User: A tyrosine projects from a strand of the target, a YkgJ family cysteine cluster protein from Caulobacter, just where this minibinder sits. What surrounds it?

Target: MRTCGDCTLCCQVLDIPELAKPAGRLCVHANAGCRIYPDRPTPCRTFTCGWLATPALGEAWRPDIAGFLVRDERDQGYLCIDVDPARPEAWRAQPYLAQIKAWSRMVHDRTGCLLVYTGREVTVVFPEADIALGPVGPDPRLIIGYLKGADGRRPFVRLLDGDRMIQEWLGQSGDAKVGR

Starting binder: RREELELLPLLREIAEAVRRHGLRVVFVRRDNRIIGYVYNEDSDDDDYLAVFFISWFRRRRRRRRRRR

Modelled complex:
Amino acid sequence: MRTCGDCTLCCQVLDIPELAKPAGRLCVHANAGCRIYPDRPTPCRTFTCGWLATPALGEAWRPDIAGFLVRDERDQGYLCIDVDPARPEAWRAQPYLAQIKAWSRMVHDRTGCLLVYTGREVTVVFPEADIALGPVGPDPRLIIGYLKGADGRRPFVRLLDGDRMIQEWLGQSGDAKVGR
Amino acid sequence: RREELELLPLLREIAEAVRRHGLRVVFVRRDNRIIGYVYNEDSDDDDYLAVFFISWFRRRRRRRRRRR
Repeated sequence: MRTCGDCTLCCQVLDIPELAKPAGRLCVHANAGCRIYPDRPTPCRTFTCGWLATPALGEAWRPDIAGFLVRDERDQGYLCIDVDPARPEAWRAQPYLAQIKAWSRMVHDRTGCLLVYTGREVTVVFPEADIALGPVGPDPRLIIGYLKGADGRRPFVRLLDGDRMIQEWLGQSGDAKVGR
Repeated sequence: RREELELLPLLREIAEAVRRHGLRVVFVRRDNRIIGYVYNEDSDDDDYLAVFFISWFRRRRRRRRRRR
């Protein structure tokens, strides 16, 4: 029966609408753990970070120690890494990066993607590459895929900020000419 | 399901843009996603030039009030 203990990273980086707590602000109940742990609002009780859900992940993976949490949304095709904004490179340290790359292979095999959030910045992690999108809005739309080339495939990601971006994407990337 | 309804106008726009570049796209539903495969217009080949899907990434904090 694993509990959060003193960890409060999700109390900071994720929102809690029932408490009017936006993402990025530390919850008022977070002080060396959640002070109301047995009586948490429903969103907090139904949320289970990857460390809590995966006993095989040791204590080094507890989010406050690792500097990031794993948010498993694989039923929606996503695996998400929410990074402590004070430690933006924490997820790139070994052995975390090797494991994250392994997870990216699993997710992409099922037509999904792995997303790393550092504050407002998003990086899409592919087995072959990491594609940084920079700052994004609250509800971005992405075109995610592969261009087939002579030496295999090349991942691509495009952020759709506006209805006309699609024509610019096709013209700018030369997707019609990829593989030439 | 709501994400799929928001996709229909976007998928139509993509198909039109692909046709303007002398290509064609075929959409297939897989793993609760809509996947696009891009081909040369005259190709009978199952060799696609690109494959993609459109995604909205989500954060746990995403609870939006529907009315005021």

Expert: That is target Y78. Nearby, the binder's third strand pairs with target L142 through K148, while its helix covers target L160, I166 and L170. All structures and outcomes here are computed, so experiments might disagree. The best design so far serves as the reference.

User: Binder L10 touches target L160, while binder Y48 and L49 meet target K148. Does L10→F/Y48→M/L49→Y outperform the reference?

Expert: No, it is predicted to underperform. F10 and Y49 keep those contacts, but M48 only grazes K148. Losing the ring against that lysine may contribute.

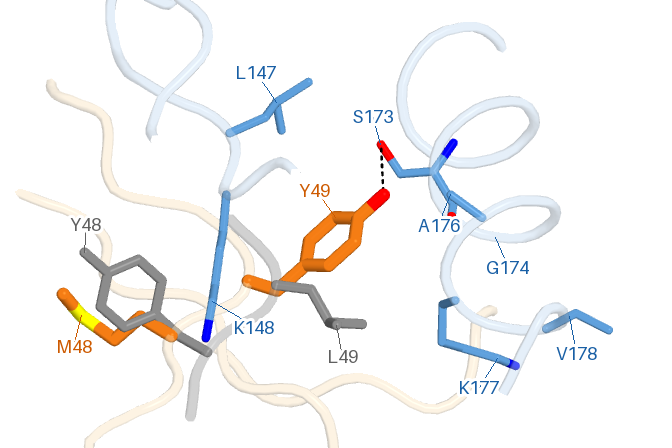
L49→Y/Y48→M near target K148 and V178, with old side chains gray, new ones orange and target residues blue. These views use one predicted model apiece and draw its polar contacts as dashes; the description keeps to bonds found in a majority of the models.

User: Binder S55 hydrogen-bonds to target Y78, R20 brushes target Q167, and R63 has no steady partner. Is R20→M/S55→Y/R63→E beneficial, detrimental or neutral?

Expert: Detrimental, as modelled. Y55 reaches target C113 but loses Y78, suggesting that a bulky ring fits poorly here.

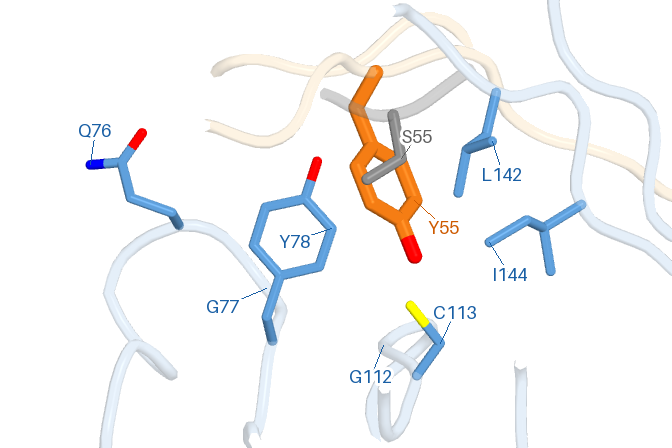
S55→Y near target Y78, C113 and I144.

User: Binder Y48, A50 and R61 touch target K148, L147 and D15, respectively. Would you expect Y48→E/A50→L/R61→K to help?

Expert: No, it should greatly hinder engagement. No reliable binding arrangement emerges, so contacts cannot explain why.

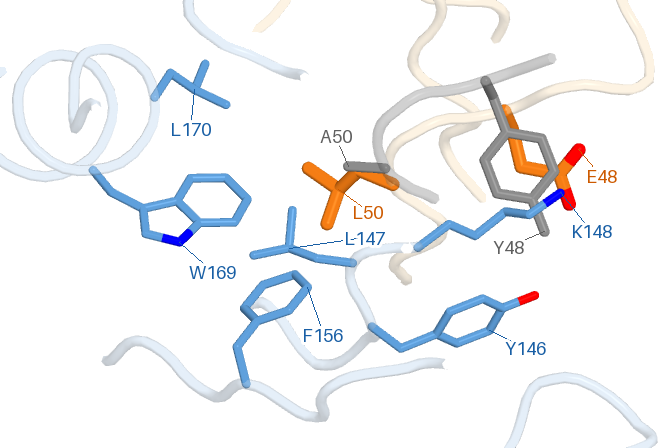
A50→L/Y48→E near target L147, K148 and W169.

User: Binder R33 hydrogen-bonds to the target backbone at Q76, G77 and T111; L10 touches target L160, and R59 grazes target R71. Imagine L10→H/R33→H/R59→K. How would affinity compare?

Expert: Predicted affinity is roughly unchanged. H33 keeps only T111, H10 retains L160, and K59's backbone bonds to R71, perhaps offsetting the losses.

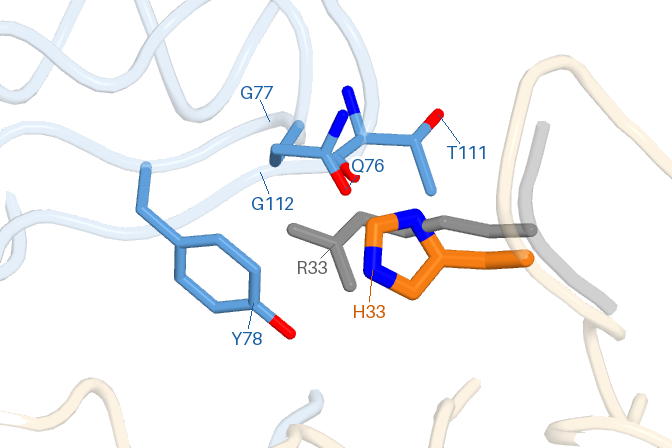
R33→H near target Q76, G77 and T111.

User: Binder E13 skims target D163, while A17 and A50 rest on target L170 and L147. Does E13→D/A17→N/A50→K beat the reference?

Expert: No, its computed binding is weaker. N17 adds target I166 and K50 adds target W169, but D13 sits near D163, where repulsion may outweigh those gains.

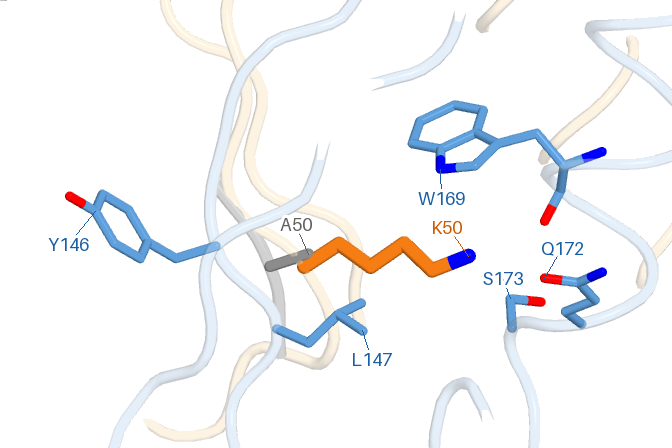
A50→K near target L147 and W169.

User: Binder S55 bonds to target Y78, W56 lies against target R141, and R58 grazes target Q76 and its surroundings. Which label fits S55→Q/W56→F/R58→Y?

Expert: Beneficial, by prediction, making this the new reference. Q55 bonds to Q76's backbone and touches target Y78 and C113; Y58 also bonds to Q76, and F56 retains R141. Glutamine's longer polar reach may help, though no mutation is isolated.

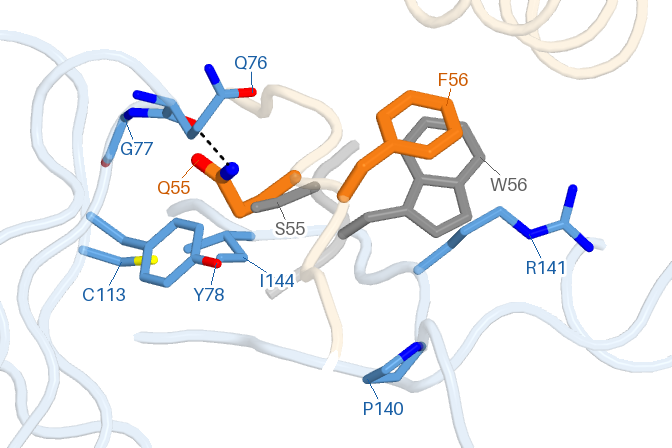
S55→Q/W56→F near target Q76, Y78 and R141.

User: Binder F52 now touches target I143 and W169, R61 meets target D15, and R62 nestles among target C10, L14, I16, C44 and F47. Should F52→V/R61→S/R62→K help?

Expert: No, it is expected to hinder binding severely. The binder's placement becomes uncertain. Valine may underfill its patch, and lysine may poorly reproduce arginine's packing and hydrogen bond to the C10 backbone.

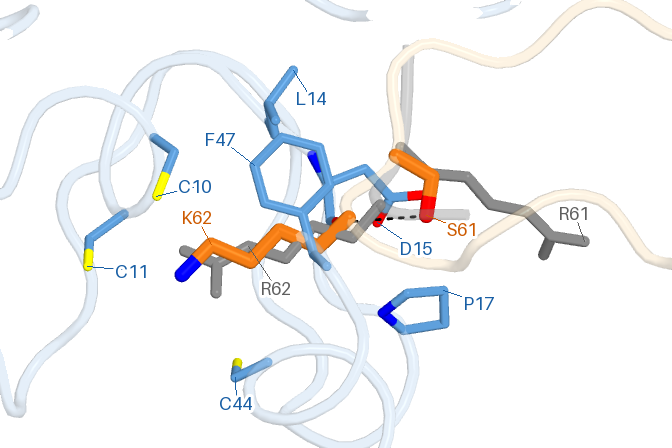
R62→K/R61→S near target C10, D15 and F47.

User: Binder R33 holds target T111, F57 sits among target Y78, L115 and L142, and R62 occupies its pocket. How would affinity change with R33→Y/F57→G/R62→K?

Expert: Predicted affinity is far lower. There is no trustworthy complex to inspect, but glycine removes hydrophobic packing and can destabilize a strand, and R62 is again replaced.

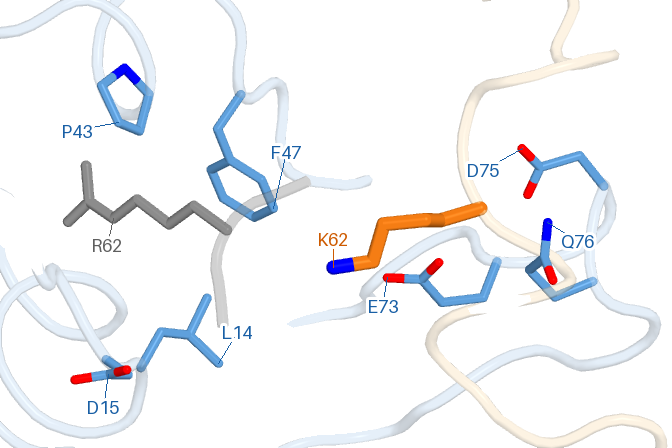
R62→K, overlaid on the earlier design's pose, with target L14, P43 and F47.

User: Binder F57 contacts target L115 and L142, Y58 bonds to target Q76, and R66 pairs with target D75. Does F57→G/Y58→K/R66→V outperform the reference?

Expert: No, it falls far behind in the predictions. The binder shifts, G57 keeps only backbone bonding to target P140, K58 approaches positively charged target R71, and the D75 salt bridge disappears. Each could contribute.

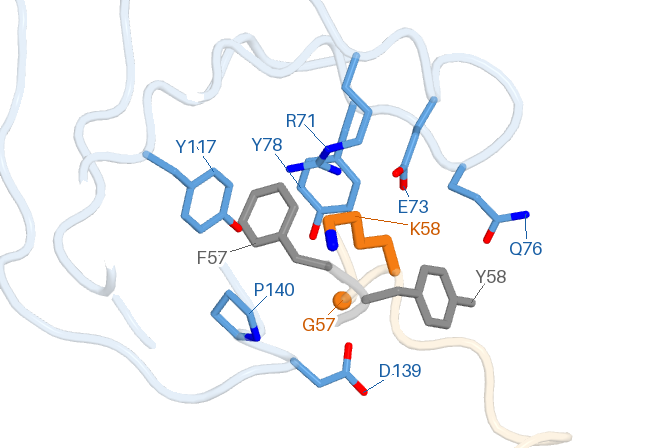
F57→G/Y58→K near target R71, Y78 and P140.

User: Binder F52 meets target I143 and W169, Y58 meets target Q76, and R62 bonds to target C10. How would you label F52→L/Y58→F/R62→K?

Expert: Strongly detrimental, as computed. Despite the conservative mutations, no dependable pose remains. The recurring loss of R62 is suspicious, although F52 changes too.

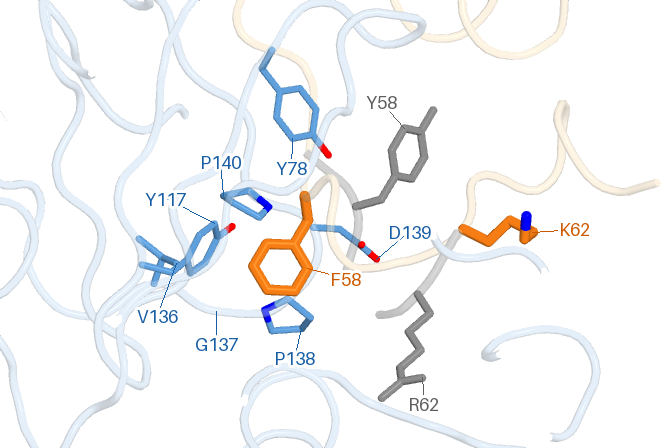
R62→K/Y58→F, overlaid on the earlier design's pose, with target Y78, Y117 and P140.

User: Binder F52, F57 and R62 lie against target I143, L115 and F47, respectively. Would F52→W/F57→Y/R62→F aid engagement?

Expert: No, predicted engagement is much poorer. The complex is too uncertain to show why, though phenylalanine cannot supply arginine's side-chain hydrogen bonds.

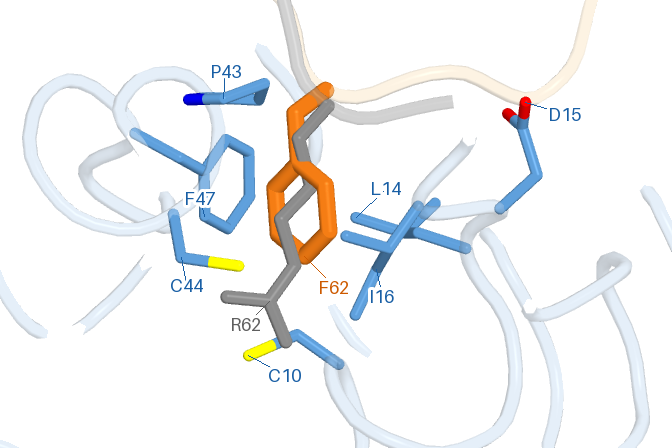
R62→F near target C10, L14 and F47.

User: Binder L23 touches target V178, Q55 engages target Q76 and Y78, and F56 covers target R141. Picture L23→M/Q55→G/F56→L. Where does its affinity fall?

Expert: Below the reference, by prediction. L56 retains R141, but M23 loses V178, and G55 keeps only backbone pairing with target L142. The lost side-chain contacts plausibly matter.

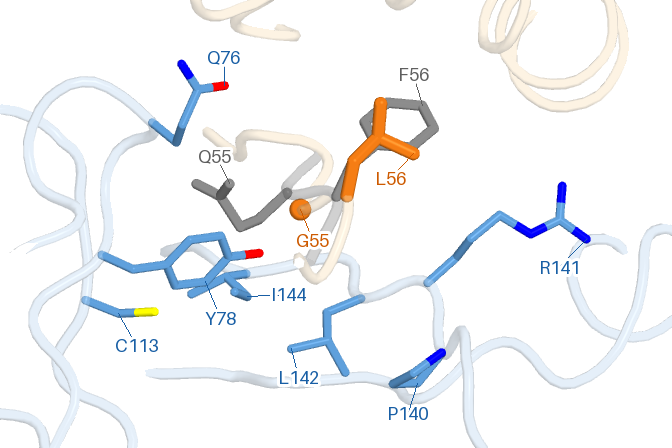
Q55→G/F56→L near target Q76, Y78 and R141.

User: Binder E13 and R30 lightly brush target I166 and T111, and R33 bonds to T111's backbone. Does E13→W/R30→Q/R33→K bind better than the reference?

Expert: No, it is modelled to bind far worse. Without a credible docked structure, the cause stays unclear.

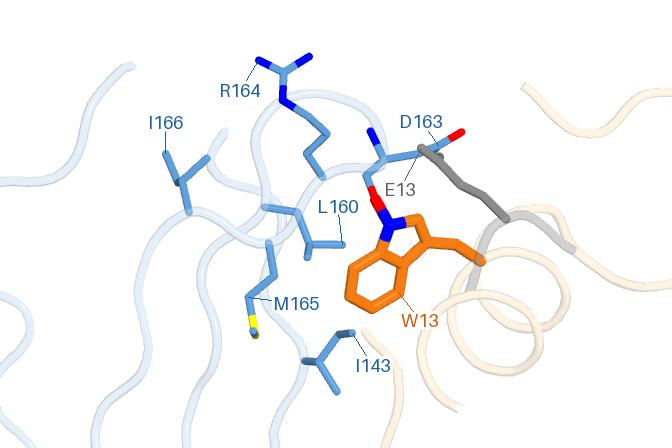
E13→W near target L160, D163 and I166.

User: Binder H21 touches target L170, D31 bonds to target T111, and R60 forms a salt bridge with target D82. Is H21→R/D31→G/R60→D beneficial, detrimental or neutral?

Expert: Neutral in the predictions, so the reference stays. G31 loses contact and D60 nears acidic target D15. New bonds from binder R21 to target Q167 and binder R59 to target P138 may compensate.

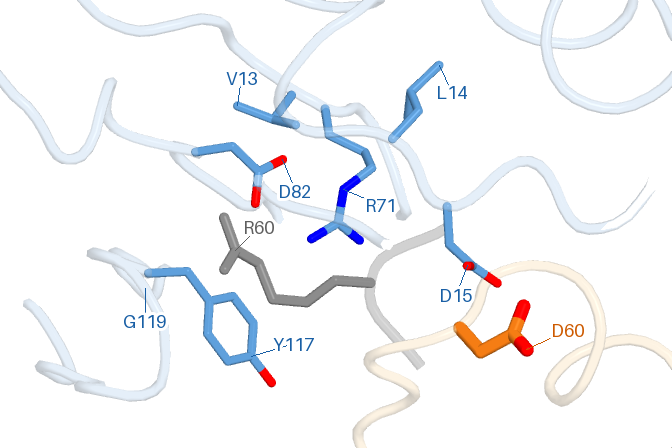
R60→D near target D15, R71 and D82.

User: Binder E13 grazes target D163, V51 pairs with target Y146, and F57 fills the patch around target L115. Would you expect E13→R/V51→E/F57→V to help?

Expert: Yes, it is expected to help, and it becomes the reference. R13 forms a salt bridge with D163, and E51 forms another with target R153. V57 preserves most of the hydrophobic packing. Charge pairing is a likely explanation, though these mutations arrive together.

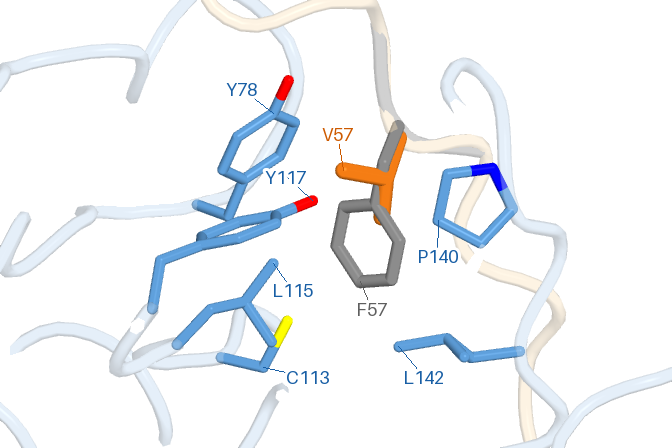
F57→V near target Y78, L115 and L142.

User: Binder Y58 rests on target Q76, R65 pairs with target D72, and R68 lies beside target R74. Imagine Y58→L/R65→Q/R68→D. How does affinity compare?

Expert: Computed affinity is comparable, and the reference stands. L58 retains Q76, Q65 bonds to D72's backbone, and D68 has no steady partner. Position 58 apparently can do without a ring.

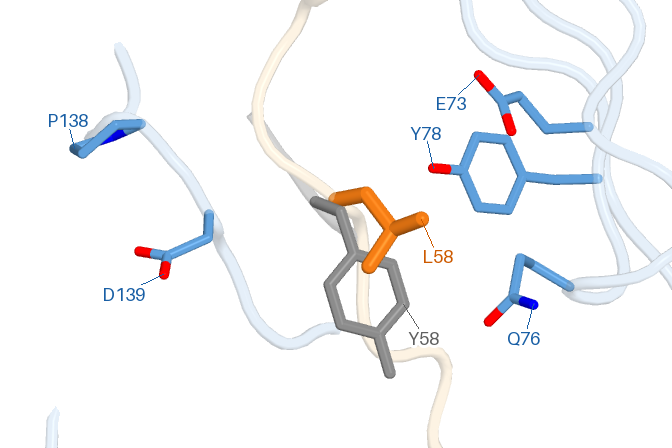
Y58→L near target Q76 and Y78.

User: Which design comes out best, and what does this target want?

Expert: The best carries S55→Q/W56→F/R58→Y plus E13→R/V51→E/F57→V, with predicted binding far better than the start.

Final binder: RREELELLPLLRRIAEAVRRHGLRVVFVRRDNRIIGYVYNEDSDDDDYLAEFFIQFVYRRRRRRRRRR

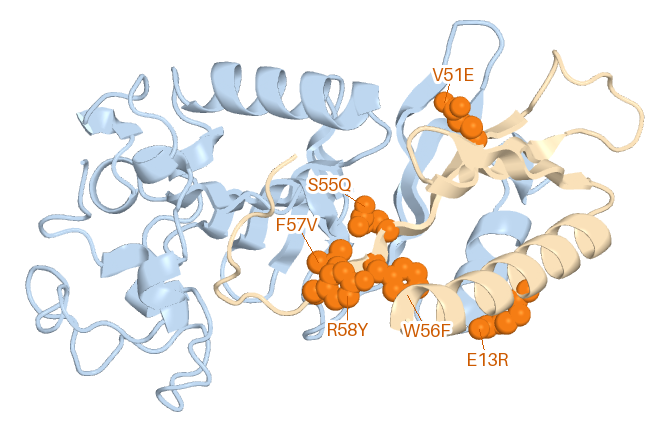
The final complex, with the target pale blue, the binder pale orange and side chains that differ from the start as orange spheres.

The predictions favor a binder strand paired along target P140 through K148. On that strand, they favor aromatic F52 and F53 against target I143 and I144, a flexible polar residue such as glutamine at 55, and a hydrophobic residue at 57, where valine suffices. Binder I14 and V18 supply nonpolar cover for target I166 and L170. A positive residue at binder position 13 and a negative one at 51 complement target D163 and R153.

In the binder's tail, they favor keeping R62 beside target C10 and F47: every design replacing it loses a reliable pose, although it never changes alone. They disfavor designs with glycine at 55 or 57, tyrosine at 55, or replacements for Y48 or F52. Because every design combines mutations, these individual preferences remain inferences.